Acidic side chains, an arginine and a few small nonpolar patches share one surface of strands and loops on this ParB-like protein from Bradyrhizobium diazoefficiens. A binder has to offset the cost of stripping water from those polar groups while finding enough to pack against.

Target sequence: MAQIGTFTRAEDGSYTGTIKTLLLNIKVRFLPTEPSDNEKAPDLRVMAGNVEIGAAWQRTSKENTVYHSVKLDDPSFPAPIYANLVAVDDGYALVWSR

The starting design is a 125-residue nanobody: QVQLVESGGGSVQAGGSLRLSCAASGKTLDDYTVGWFRQAPGKEREGVAALRIVQMYKYYADSVKGRFTVSLDNAKNTVYLQMNSLKPEDTALYYCAASLGKKSSPLEPEEYDYWGQGTQVTVSA

Predicted complex (target, then binder):
């Protein structure tokens, strides 16, 4: 697993930070969506500028830790990127896993 | 765990306003959903409003939309219910409740783990 991003959370529930991989160095925002009865609907939309590159879903782990499951999917990617947005000592980290 | 204490109840004439407070201790509410519920004598407990704090989503029962507002003061770890244009039908014992994470049905009392003792609201005609 690898950390691919660092984020801070604003009072409105959005997250702002950067994603850095071998091929990516982009500013990214996680923006709250509207509430929905559909549990499959995402809780956050992932934006790079005006381009929507993904979505996120709030989850609670078996250890009662709240995090977001993140899917990044853009036509420029050879495959979707799956990661978790997790709290760390000094903000939030985006952690990639295969 | 989370302890919740409601305050701000009282008696008011119809058309008046009250502000209820739900002060939390033990844990910060950052990752919680907080709901407001009410129960009148002889009736079932019903959801009034809720706040899903991670995304700051607000939920309201149809009967209170446009009149009630839920909000958070993060520094005081306190959720408020502002009640305007009160009607005699709003008379009830009001409870706040909290549970970790998101809830698919945030106005259903079964979704919540921690409960306050309640504060009485009485609206006279």
């Amino acid at each position: 697993m690898a950390q691919i991003g660092t984020f801070t959370r604003a009072e409105d529930g959005s997250y702002t930070g950067t994603i850095k991989t071998l091929l990516l160095n982009i500013k990214v925002r996680f923006l709250p969506t509207e509430p929905s009865d559909n549990e499959k609907a995402p809780d956050l939309r992932v934006m790079a500028g005006n381009v929507e590159i993904g979505a996120a879903w709030q989850r609670t782990s078996k250890e009662n830790t709240v995090y977001h499951s993140v899917k990044l999917d853009d036509p420029s990617f050879p495959a979707p990127i799956y990661a978790n947005l997790v709290a760390v000592d000094d903000g939030y980290a985006l952690v990639w896993s295969r | 765990q989370v302890q919740l204490v409601e305050s701000g109840g009282g008696s008011v004439q119809a058309g008046g306003s009250l502000r209820l407070s739900c002060a939390a201790s033990g844990k910060t509410l950052d990752d919680y959903t907080v709901g407001w519920f009410r129960q009148a004598p002889g009736k079932e407990r019903e959801g009034v409003a809720a706040l899903r704090i991670v995304q700051m989503y607000k939920y309201y029962a149809d009967s209170v939309k446009g009149r009630f507002t839920v909000s958070l003061d993060n520094a005081k770890n306190t959720v408020y219910l502002q009640m305007n244009s009160l009607k005699p039908e709003d008379t009830a014992l009001y409870y706040c409740a909290a549970s970790l994470g998101k809830k698919s049905s945030p106005l259903e009392p079964e979704e919540y783990d921690y409960w306050g003792q309640g504060t009485q609201v009485t609206v006279s005609a």

Numbering runs sequentially along each chain, with no antibody scheme. All structures here are computer models, and the effects on binding are predicted from them rather than measured. Each step modifies the best design so far, called the template, and is compared with it.

The first step makes L100F and S104Y in the binder's CDR3, and predicted binding is stronger. F100 lies against target N64 and V66, as leucine did, while Y104 reaches target E39, where serine had no steady partner. Binder V54 also gains contact with V66. The larger rings probably cover more surface, though their contributions cannot be separated. Both enter the template.

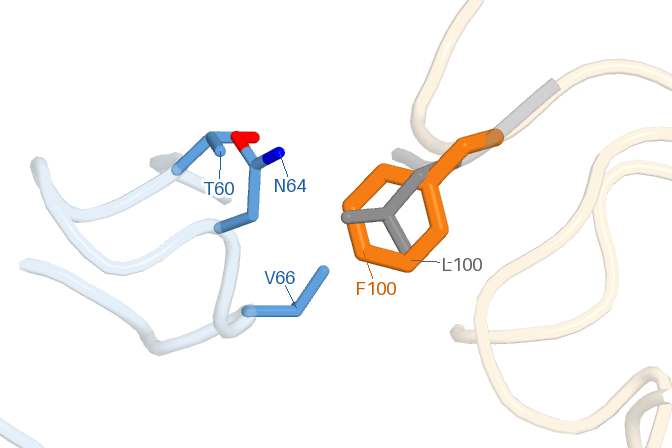
L100F beside target T60, N64 and V66, with the old side chain gray, the new one orange and target residues blue. Dashes in these pictures mark polar contacts in a single prediction; the text goes by what most predictions agree on, which may be fewer bonds.

I53D in CDR2, combined with the reversal F100L, ranks far lower. The variant has no reliable docked position. In the template, I53 hydrogen-bonds through its backbone to target R9. Since leucine at 100 docked in the starting design, suspicion falls on aspartate, whose charge may unsettle the loop.

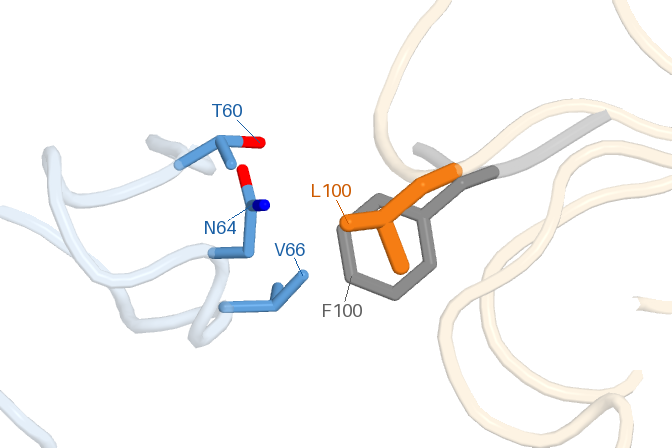
F100L near target T60, N64 and V66.

Q55L, also in CDR2, is predicted to be very damaging. Glutamine nestles against target P32, D43 and L44 and hydrogen-bonds to Q58 and H68. Leucine is similar in size but cannot make those side-chain bonds, a likely reason the model no longer places the binder with confidence.

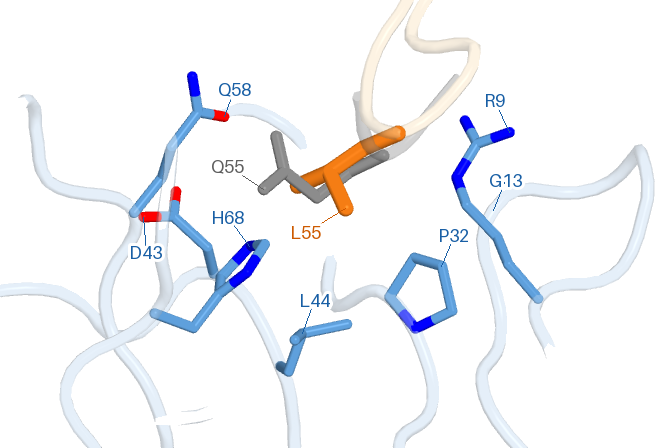
Q55L among target P32, D43, L44, Q58 and H68.

With Y57M in CDR2 and K102S in CDR3, predicted binding is much weaker. Y57 rests along the target from P32 to P35 and hydrogen-bonds to T33 and the D43 backbone, while K102 forms a salt bridge with target D43. Methionine lacks the hydroxyl and serine the charge, so either could explain why docking becomes uncertain.

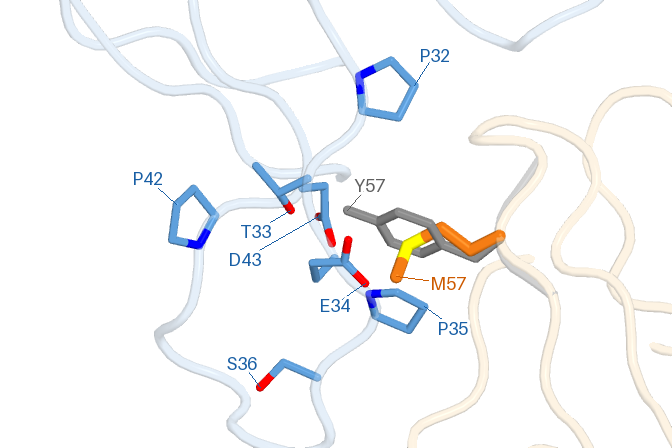
Y57M overlaid on the template's pose, near target P32 to P35 and D43.

Next come R52Q in CDR2 and Y104R, and the pair ranks lower. R104 adds a salt bridge to its contact with target E39, but Q52 gives up arginine's salt bridge to target D43 and only grazes Q58. Binder Y57 and K102 each lose a contact too. The pairing with D43 may be worth more than the new one with E39.

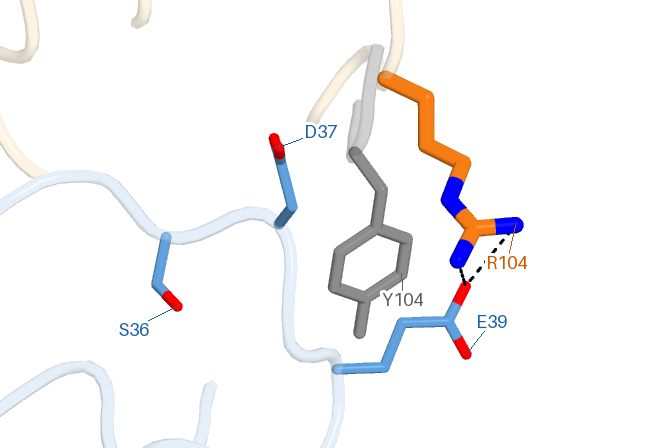
Y104R beside target S36, D37 and E39.

D31W in CDR1 together with M56I in CDR2 gives far weaker predicted binding. In the template, D31 touches target V66 and M56 lies against target D12. A bulky indole or a branched isoleucine might fit poorly, but the variant yields no trustworthy complex to inspect.

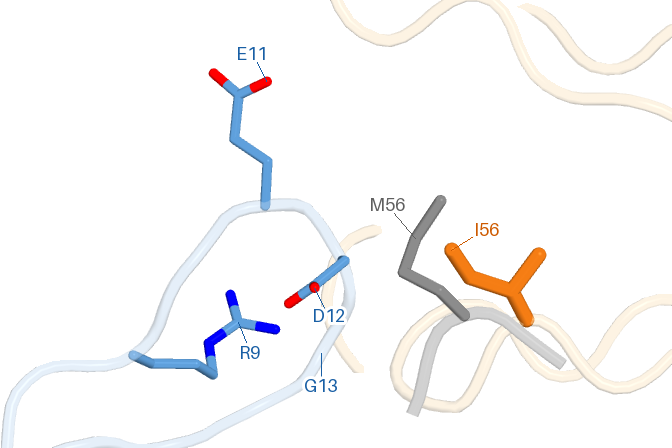
M56I near target R9, E11, D12 and G13.

The combination of D31V and Y104L also ranks far lower, and its placement is unresolved. Valine would seem a natural neighbor for target V66, so the contacts do not explain a cost there. Leucine may be a poorer partner than tyrosine for charged target E39.

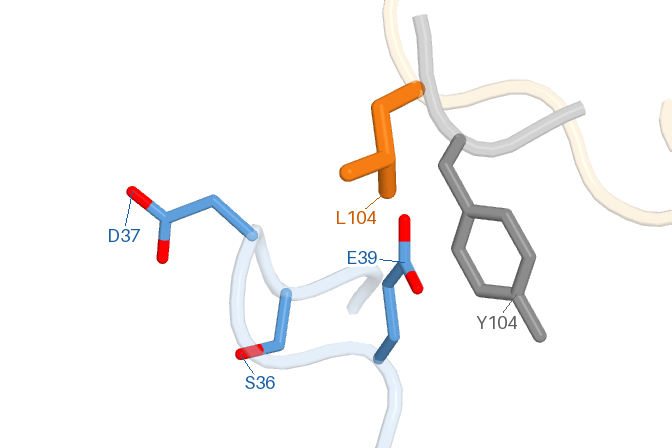
Y104L beside target S36, D37 and E39.

Y59L in CDR2 and F100Y are together predicted to be severely damaging. No dependable binding mode emerges. Leucine removes the ring that binder Y59 lays on target P35, a common pairing with proline, and Y100 adds a hydroxyl near target N64 and V66. Either might be responsible.

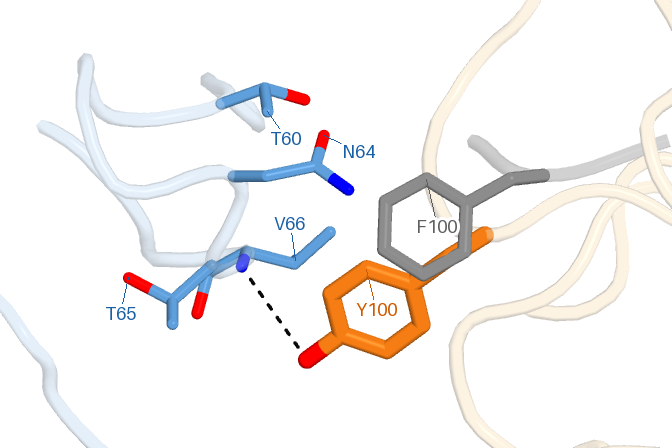
F100Y near target T60, N64, T65 and V66.

For K102L alone, predicted binding is much weaker. Besides its salt bridge to target D43, lysine lies along Q58 and hydrogen-bonds to that residue's backbone. Leucine avoids a like-charge encounter with target R59, yet docking becomes unreliable, suggesting that the polar contacts outweigh the repulsion.

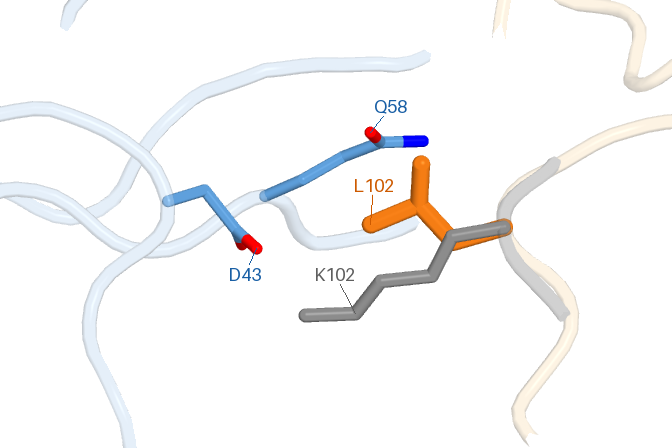
K102L overlaid on the template's pose, by target D43 and Q58.

Pairing Y57Q with Y104R is predicted to be advantageous. Glutamine keeps hydrogen bonds to target T33 and contact with P35, though it covers less of that stretch and drops the bond to the D43 backbone. R104 again pairs with target E39, and binder K102 settles against D43 while losing its bond to the Q58 backbone. Both substitutions are carried forward. The result also points to R52Q as the likelier liability in the earlier R104 variant.

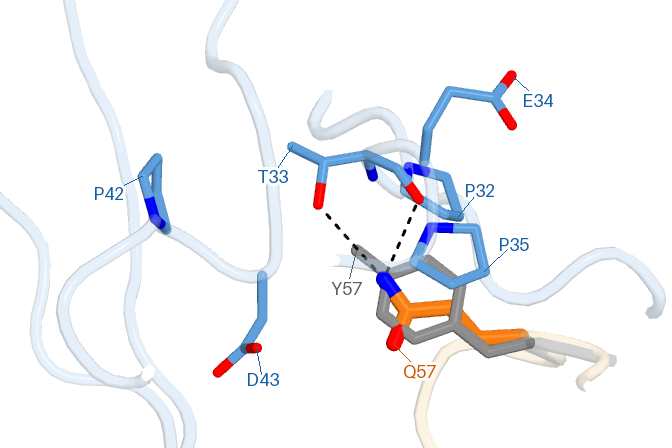
Y57Q alongside target P32 to P35 and D43.

I53D with its CDR2 neighbor V54R ranks far below this new template. Both original residues use their backbones to bond to target R9, and V54 also fits against Q58 and V66. Arginine could crowd that spot or repel R9, although both variants carrying D53 lack a credible pose.

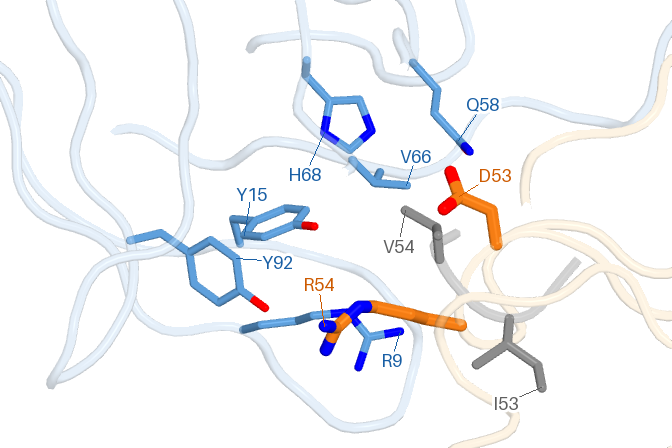
V54R and I53D overlaid on the template's pose, near target R9, Y15, Q58 and V66.

G101E in CDR3 is predicted to be highly damaging. Glycine only brushes target Q58, so its contacts say little about why the glutamate variant docks so uncertainly. The loop may need glycine's flexibility or small size.

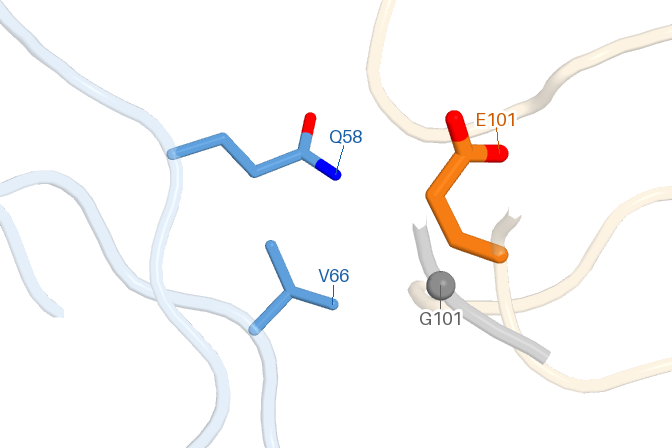
G101E next to target Q58 and V66.

When D31M accompanies V54T, predicted binding is far weaker and the binder's position is in doubt. Both sites touch target V66. Threonine keeps valine's shape but swaps a methyl for a hydroxyl, which may suit that nonpolar neighbor poorly. The loss of aspartate at 31 could matter just as much.

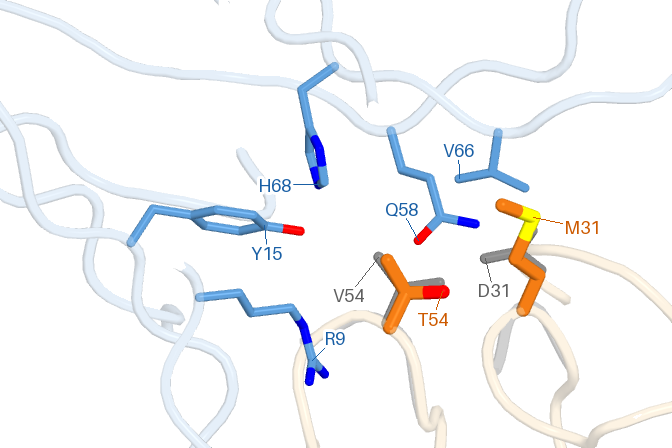
V54T and D31M near target R9, Q58, V66 and H68.

On its own, Y59V ranks much lower, with no convincing complex. Valine is short and probably cannot replace the broad face that tyrosine presents to target P35. That fits the earlier variant with leucine here.

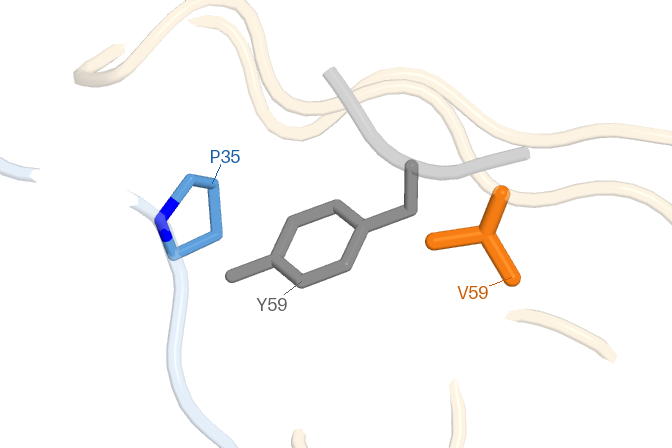
Y59V opposite target P35.

V54W plus M56N is predicted to be very damaging, again leaving the docking unsettled. Tryptophan may be too large for valine's place against target Q58 and V66, while asparagine is shorter and more polar than the methionine lying on target D12 and G13.

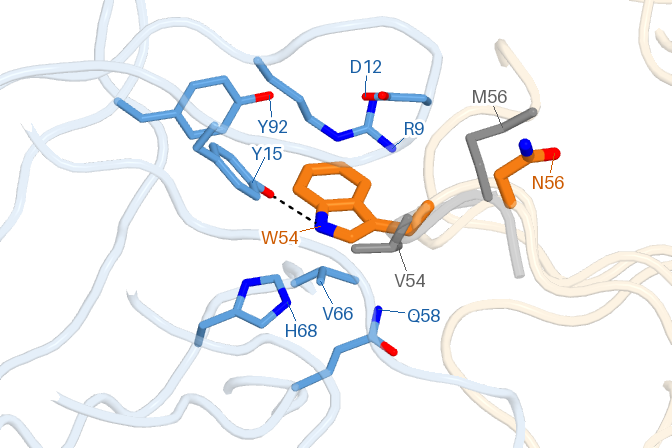
V54W and M56N near target R9, D12, Q58 and V66.

Predicted binding is much weaker with K102Y. Lysine sits against target D43 and pairs with its charge, which a neutral ring cannot do. As with leucine, the model finds no secure arrangement.

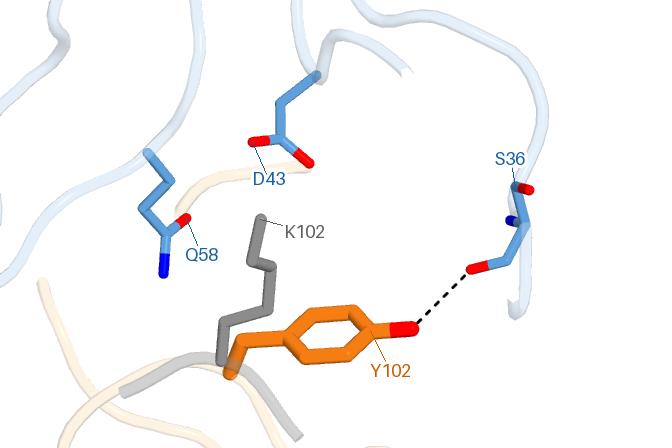
K102Y by target S36, D43 and Q58.

F100I with K102G ranks lower. Isoleucine keeps contact with target V66 but loses N64, and binder V54 slips off V66. Glycine gives up the salt bridge to target D43 and merely skims Q58. Binder R104 leaves its salt bridge with E39 to pair with D43 and bond to the target's A41 backbone. That shift, perhaps allowed by the room glycine leaves, may partly cover for the missing lysine.

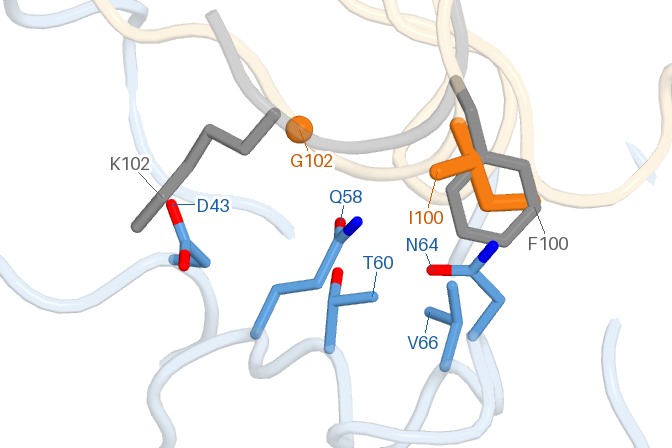
F100I and K102G among target D43, Q58, T60, N64 and V66.

Q57K is predicted to be advantageous. Lysine keeps glutamine's hydrogen bonds to target T33 and its contact with P35, restores the bond to the D43 backbone, and adds a salt bridge to D43. Its long chain also lies against T33 and D43, while binder K102 loses its packing on D43 but remains paired with it. A flexible, positive hydrogen-bond donor appears well matched to this spot, and K57 joins the template.

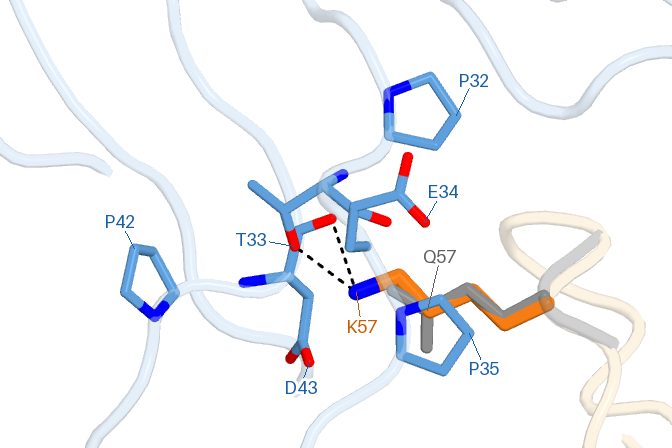
Q57K alongside target T33, P35 and D43.

M56L combined with G101Q ranks far lower, without a well-defined complex. Leucine branches where methionine rests on target D12, and glutamine adds bulk near target Q58. The earlier G101E result makes the loss of glycine a plausible cause, but M56L is not tested alone.

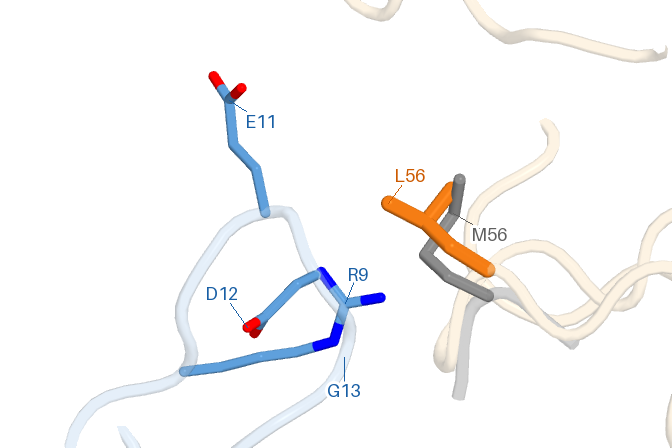
M56L overlaid on the template's pose, near target R9, E11, D12 and G13.

The best design overall carries Y57K, L100F and S104R relative to the start. It ranks far higher than the starting nanobody, and its interface is modelled with confidence.

Its sequence is: QVQLVESGGGSVQAGGSLRLSCAASGKTLDDYTVGWFRQAPGKEREGVAALRIVQMKKYYADSVKGRFTVSLDNAKNTVYLQMNSLKPEDTALYYCAASFGKKRSPLEPEEYDYWGQGTQVTVSA

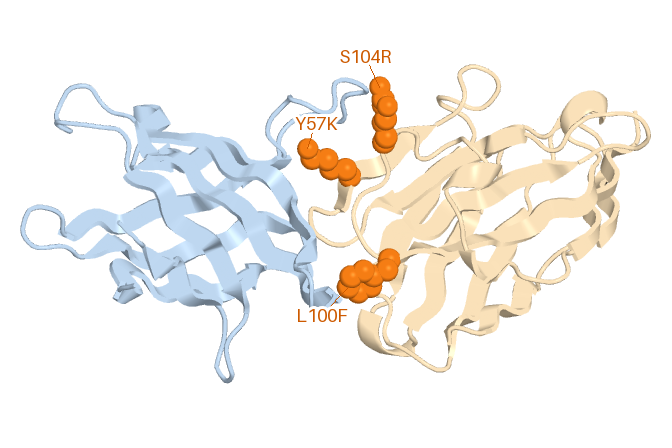
The final complex, with the target pale blue, the binder pale orange and the side chains that differ from the start as orange spheres.

The predictions favor a binder that surrounds target D43 with positive charge, supplied by R52, K57 and K102, with R104 reaching target E39. Position 55 wants a polar side chain such as glutamine that can hydrogen-bond to target Q58 and H68. Aromatic rings suit position 59, against target P35, and position 100, against target N64 and V66. The backbone at binder positions 53 and 54 should stay within reach of target R9.

The substitutions to avoid most clearly are leucine at 55, leucine or tyrosine at 102, valine at 59 and glutamate at 101, each predicted to be very damaging alone. Keeping binder D31, I53, V54 and M56 is also prudent, though that advice is less certain because they were only ever changed in pairs.